# Nanobody edits against a DUF1844 domain-containing protein

The target was a DUF1844 domain-containing protein from a Gammaproteobacteria bacterium. Its site combined a helical surface with a loop near the N-terminus.

Target sequence: MSDEFQLSQQLFEDVKDAIQKHDSRARDDIIAAQYMAALIGLALAQQHMAPPKKRELLDQLGGFAGHVLNEVEQQQMPPPPAQDAFGVWRPGDA

Starting nanobody (VHH): QVQLQESGGGLVQAGGSLRLSCAVSGITSSTGPVYWYRQAPGKQRELVAIILFRDLKAYADSAKGRFTISRDNTKNTVYLQMDNLKPEDTAVYYCNAPYRGRQYWGQGTQVTVSS

Numbering is sequential along each chain, not by an antibody scheme. The site included target helix residues between K53 and H67, and loop residues D3, E4, F5 and Q47. All structures and binding effects here were predicted by computation, not measured. Each mutant was made from, and compared with, the best design so far, called the parent sequence.

## The three CDR loops

The first mutant combined D55Y and K57L in CDR2. The starting nanobody had no reliable placement on the target, so its residues had no assignable contacts. The mutant ranked lower. It too lacked a dependable pose, leaving the result unexplained.

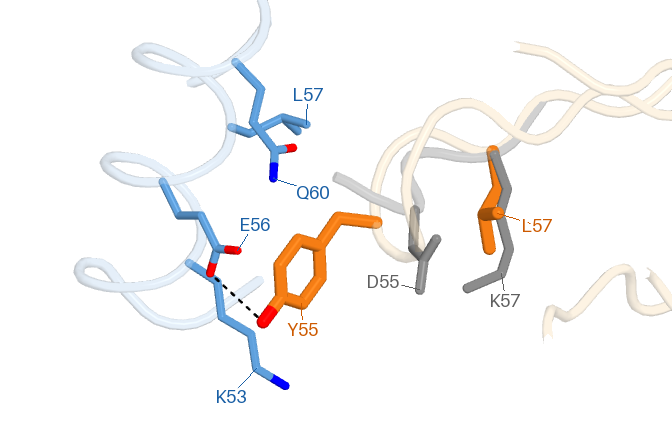
Binder edits K57L and D55Y near target K53, E56, L57 and Q60, with the old binder laid onto the new pose (old side chains gray, new ones orange, target residues blue). Dashes in these pictures mark polar contacts in a single prediction; the text counts only contacts that most of the models share.

D55F in CDR2 and R100Y in CDR3 replaced two charged residues with aromatics. The ranking hardly moved. F55 grazed target D3, while Y100 lay against target D59 and made a backbone hydrogen bond there, evidently without a net advantage.

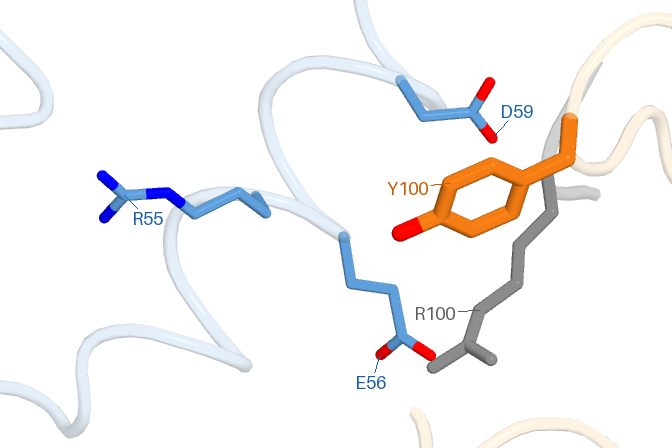
Binder edit R100Y beside target R55, E56 and D59.

S30E put a negative charge into CDR1. It was predicted to weaken binding, and no trustworthy pose emerged to show why.

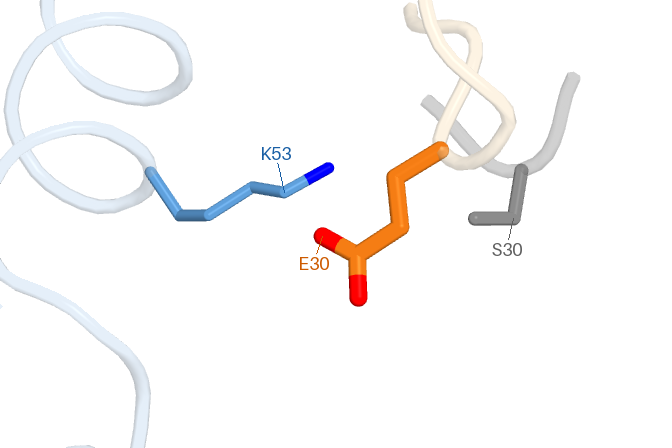
Binder edit S30E near target K53.

K57I exchanged the CDR2 lysine for a branched hydrophobic residue. This mutant ranked lower, and its placement stayed uncertain.

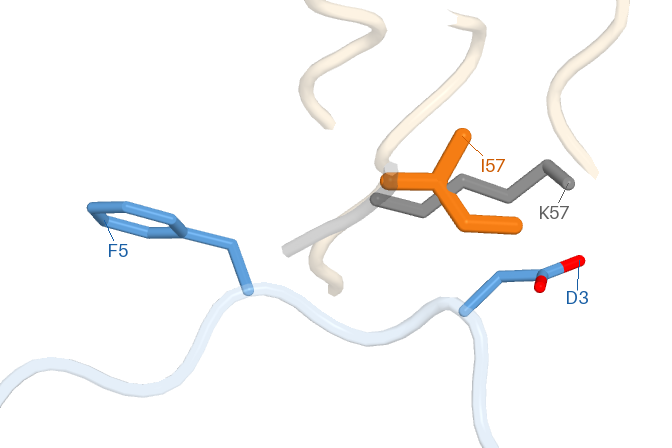
Binder edit K57I with target D3 and F5.

Y35L in CDR1 and F53I in CDR2 turned two aromatic side chains into aliphatic ones. Predicted binding weakened, again with no reliable contacts to interpret.

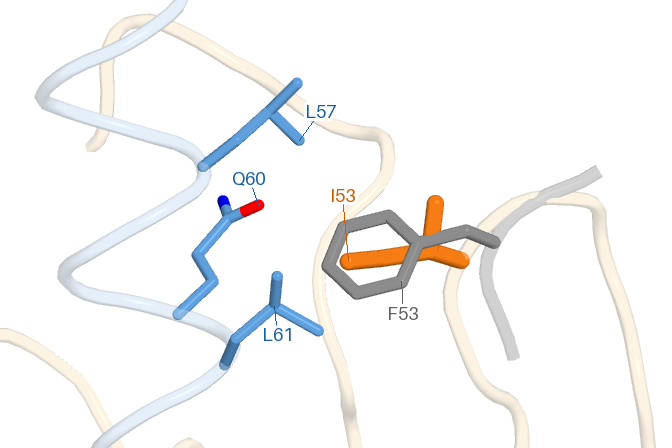
Binder edit F53I near target L57, Q60 and L61.

P33M in CDR1 came with R100V in CDR3, both at positions with undefined contacts. The mutant ranked higher and became the parent sequence. It had a credible pose, in which M33 rested on target Q60 and F64, with a backbone hydrogen bond to Q60. V100 packed against target D59 and G62 and bonded backbone to backbone with D59. Both nonpolar side chains plausibly suited the helix surface, but neither could be credited alone.

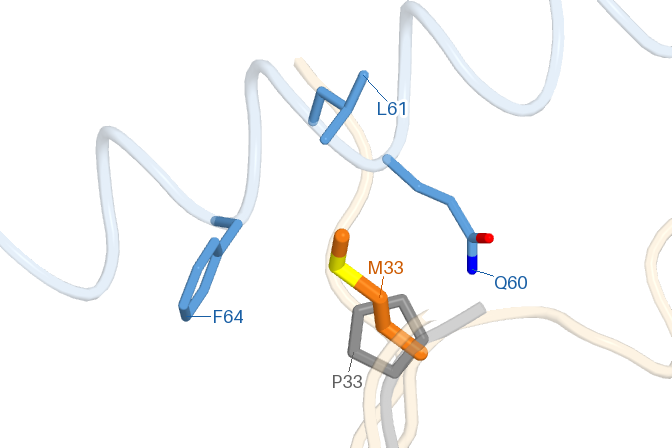
Binder edit P33M with target Q60, L61 and F64.

## The target helix and N-terminal loop

The next mutant carried L56Y in CDR2 and Y99F in CDR3. Binder L56 had contacted target D3 and F5, while Y99 had packed against D59 and Q60 and hydrogen-bonded to E56 and Q60. It ranked level with the parent sequence. In a shifted pose, Y56 kept only F5, and F99 kept its packing without the hydrogen bonds, suggesting that those bonds were dispensable.

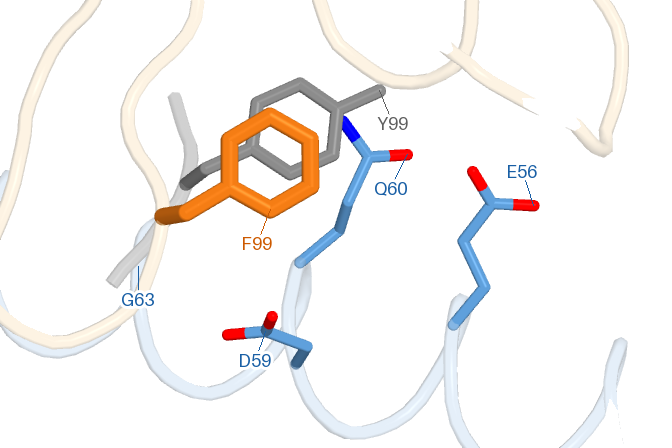
Binder edit Y99F among target E56, D59, Q60 and G63.

L52Y enlarged a CDR2 leucine that sat against target F5 and F64, and P98V replaced a CDR3 proline that brushed Q60 and G63. Together they were predicted to weaken binding greatly. The pose became unreliable. Tyrosine may have been too bulky beside the two phenylalanines, though P98V could also have been responsible.

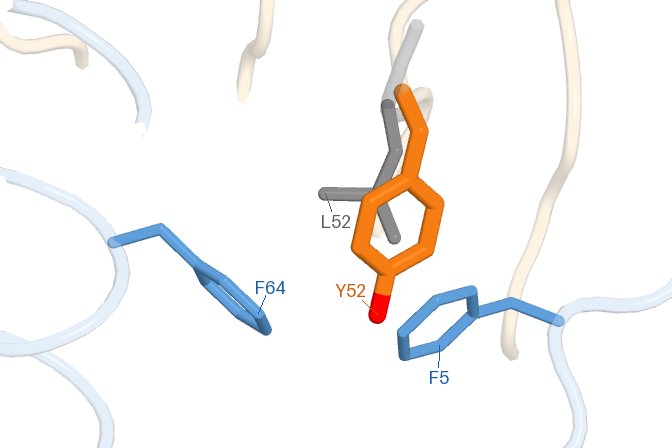
Binder edit L52Y beside target F5 and F64.

T28D in CDR1 was paired with F53Y. Binder T28 had hydrogen-bonded to target E56, and F53 had lain on L57, Q60 and L61. Predicted binding was essentially unchanged. The nanobody moved, with D28 forming a salt bridge to target K53 and Y53 meeting target M49. Binder M33 lost F64 and Y99 lost its bond to Q60, so gains and losses may have cancelled.

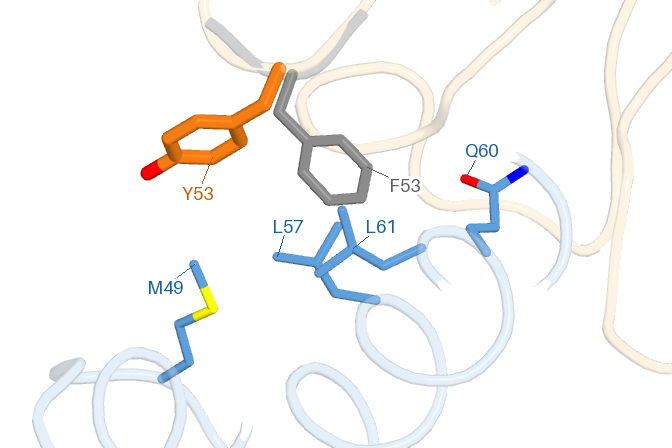
Binder edit F53Y with target M49, L57, Q60 and L61.

D55R reversed the charge of a CDR2 residue in marginal contact with target D3. It ranked far lower and could no longer be placed with confidence. Arginine near an aspartate might seem attractive, and the contacts did not explain the drop.

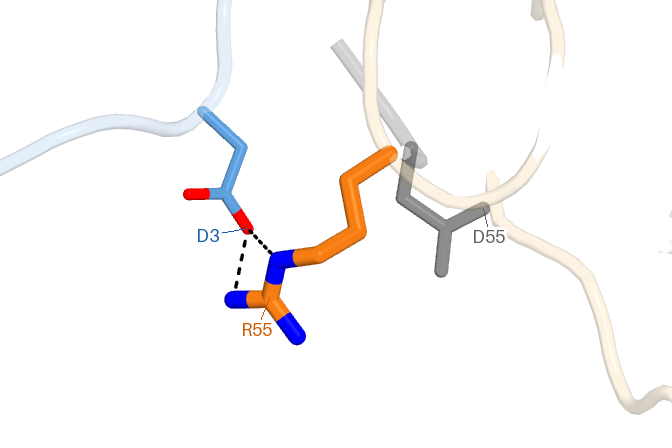
Binder edit D55R near target D3.

M33N put a shorter, polar residue where methionine had covered target Q60 and F64. The ranking stayed about the same. N33 kept the backbone bond to Q60 but lost the packing. As the pose adjusted, binder P98 gained a backbone bond to Q60, T28 and Y99 lost their bonds to E56, and Y99 left D59. Methionine's packing therefore seemed replaceable.

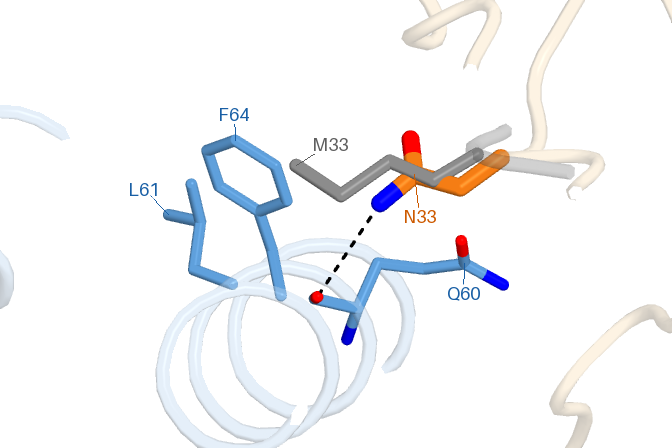
Binder edit M33N with target Q60, L61 and F64.

P98K replaced the CDR3 proline lying lightly against target Q60 and G63. The edit was predicted to strengthen binding and was carried forward. K98 packed against target D59, formed a salt bridge with it and made a backbone bond to Q60. In the altered pose, binder I50 reached F64 and V100 gained a backbone bond to E56, while T28 and Y99 lost their E56 bonds and L56 left F5. Lysine probably suited this acidic stretch, and removing proline may also have freed the backbone.

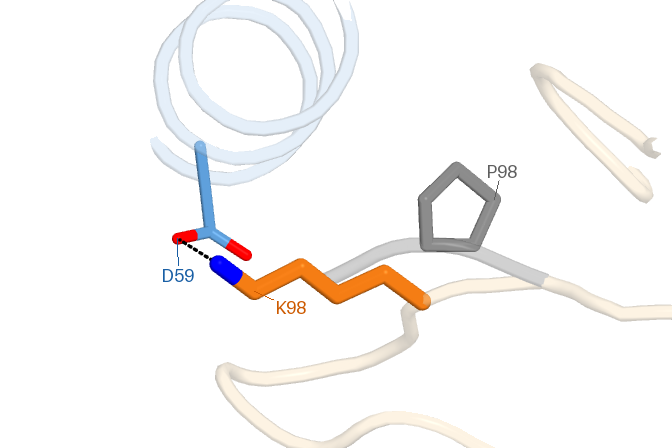
Binder edit P98K beside target D59, with the old binder laid onto the new pose.

D55H was combined with R102F in CDR3. Binder D55 had only skimmed target D3, and R102 had no consistent partner. This mutant ranked far below the parent sequence. It had no dependable pose, and the slight original contacts offered no explanation.

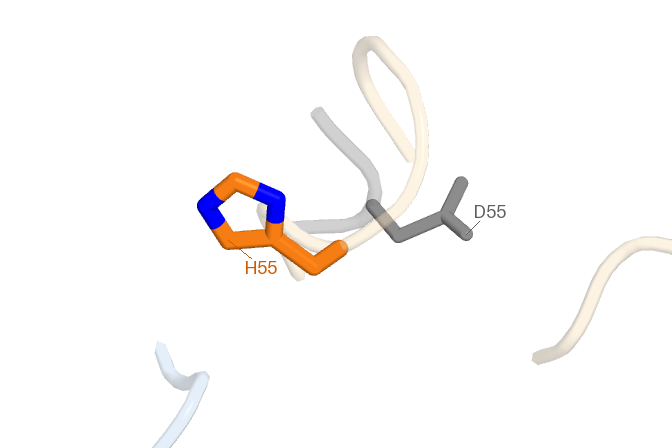
Binder edit D55H, with the mutant laid onto the earlier design's pose and no target residue close enough to draw.

## CDR1 and CDR2 around target Q60

G32A added a methyl group to a CDR1 glycine that grazed target Q60. It ranked far higher and joined the parent sequence. A32 still made only slight contact, but the pose changed. Binder T31 gained a backbone bond to Q60, L56 regained F5, and K98 moved onto G63, giving up D59 and the salt bridge; I50 lost F64. Alanine restricts the backbone more than glycine does, so it may have steadied a favorable loop shape.

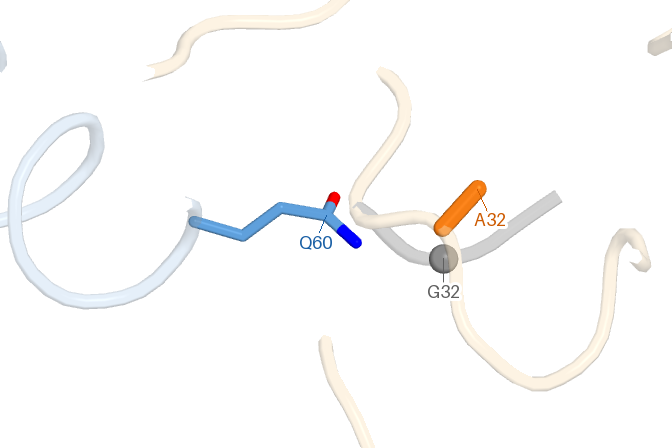
Binder edit G32A near target Q60.

A32R and Y35W enlarged two CDR1 residues, the alanine beside target Q60 and a tyrosine resting on F64 and H67. Predicted binding weakened sharply. R32 formed a salt bridge with target E56, and W35 kept the tyrosine's partners. In a shifted pose, binder K98 left G63 and H67 for its D59 salt bridge, I50 regained F64, and Y99 lost a bond to E56. Extra bulk at either position may have displaced the nanobody, at a cost the salt bridges did not repay.

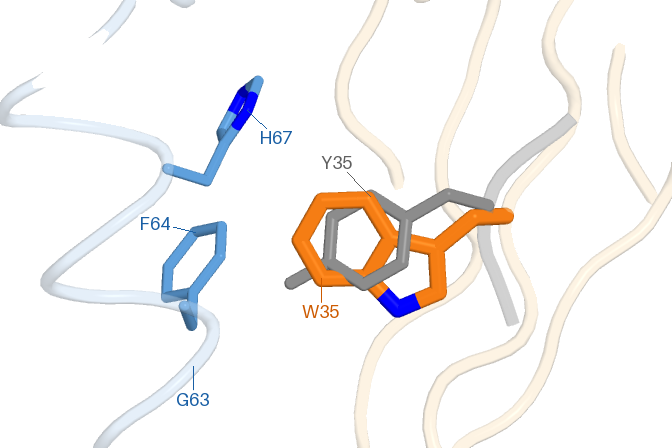
Binder edit Y35W with target G63, F64 and H67.

F53H put a smaller, more polar ring where phenylalanine had packed against target L57, Q60 and L61. The mutant ranked lower. H53 found no stable contact, and binder M33 lost F64 as the pose moved. The leucine patch probably preferred a larger, more hydrophobic ring.

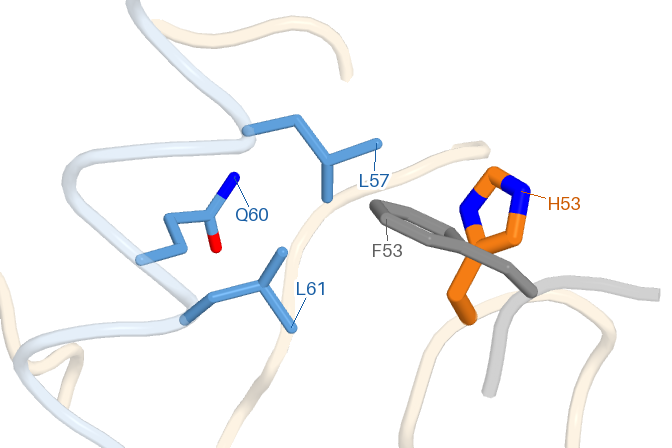
Binder edit F53H near target L57, Q60 and L61.

## The charged patches

K57R changed a CDR2 lysine that formed a salt bridge with target D3 and backbone-to-backbone hydrogen bonds with D3 and F5. It made no appreciable difference to the ranking. R57 preserved these interactions and added packing on D3, suggesting that either positive side chain could serve.

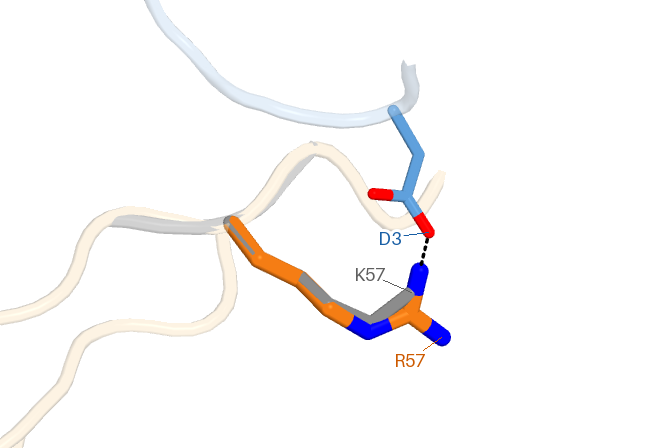
Binder edit K57R beside target D3, with the old binder laid onto the new pose.

D55N neutralized the aspartate at the edge of target D3, and Y99G removed a side chain that packed against E56, D59 and Q60 and hydrogen-bonded to E56. The pair was predicted to strengthen binding, and both edits were kept. The pose shifted, with N55 only brushing D3 and G99 lightly touching D59 and G63. These sparse contacts did not explain the gain; reduced charge repulsion or a more adaptable CDR3 could have contributed.

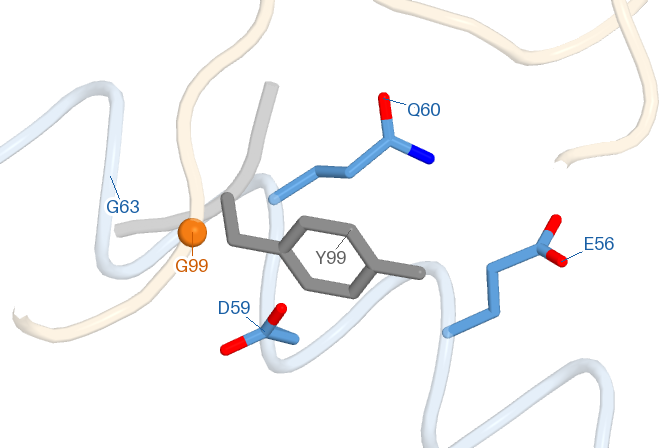
Binder edit Y99G among target E56, D59, Q60 and G63.

T28D, this time alone, replaced a threonine now in faint contact with target K53 and E56. It ranked on a par with the parent sequence and was not kept. After a pose shift, D28 made a salt bridge with K53 and a backbone bond to E56, and binder T31 hydrogen-bonded to K53. The cost of stripping water from these polar groups may have offset the new bonds.

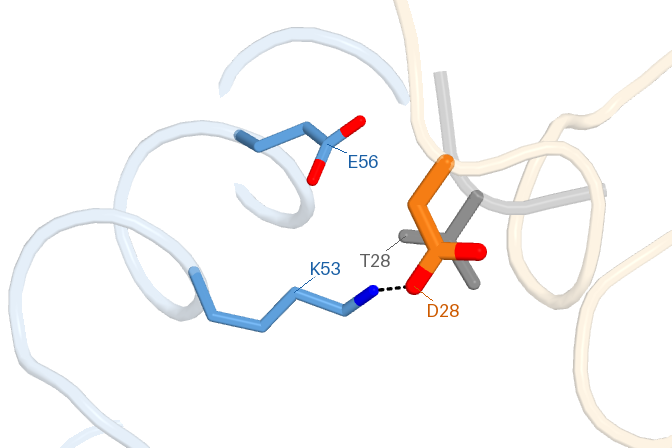
Binder edit T28D with target K53 and E56.

## The whole interface

The best design carried G32A, P33M, D55N, P98K, Y99G and R100V. It ranked far higher than the start and had a confidently predicted interface.

Final sequence: QVQLQESGGGLVQAGGSLRLSCAVSGITSSTAMVYWYRQAPGKQRELVAIILFRNLKAYADSAKGRFTISRDNTKNTVYLQMDNLKPEDTAVYYCNAKGVGRQYWGQGTQVTVSS

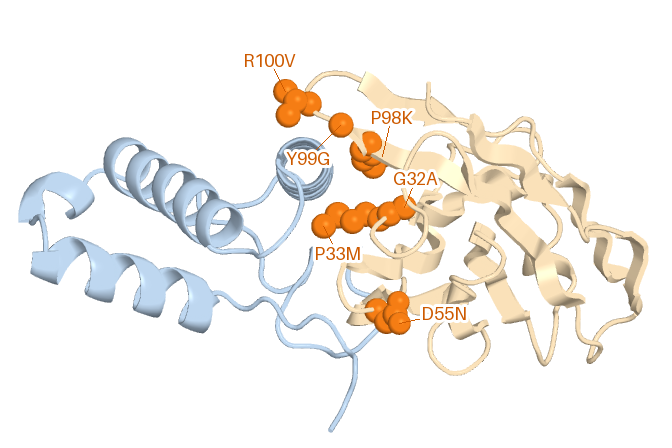
The final complex, with the target pale blue, the binder pale orange and side chains that differ from the start as orange spheres.

The predictions favored hydrophobic and aromatic cover across the site. Binder F53 lay on target L57, Q60 and L61, L52 and L56 met F5, M33, Y35 and L52 surrounded F64, and Y35, I50 and framework L47 met H67. Binder I27 and T31 covered the helix around E56.

Backbone hydrogen bonds tied binder positions 33, 57 and 100 to target Q60, the D3–F5 loop and D59, respectively. The favored side chains were lysine or arginine at binder position 57, lysine at 98 and alanine at 32, while 33 tolerated asparagine. Binder N55, G99 and V100 were supported only as parts of paired edits.

The predictions argued against histidine at binder position 53, arginine at 55, an aliphatic residue at 57 and glutamate at 30. Paired edits also cast doubt on added bulk at 32, 35 and 52. Overall, they appeared to favor loops that fitted the helix over extra salt bridges.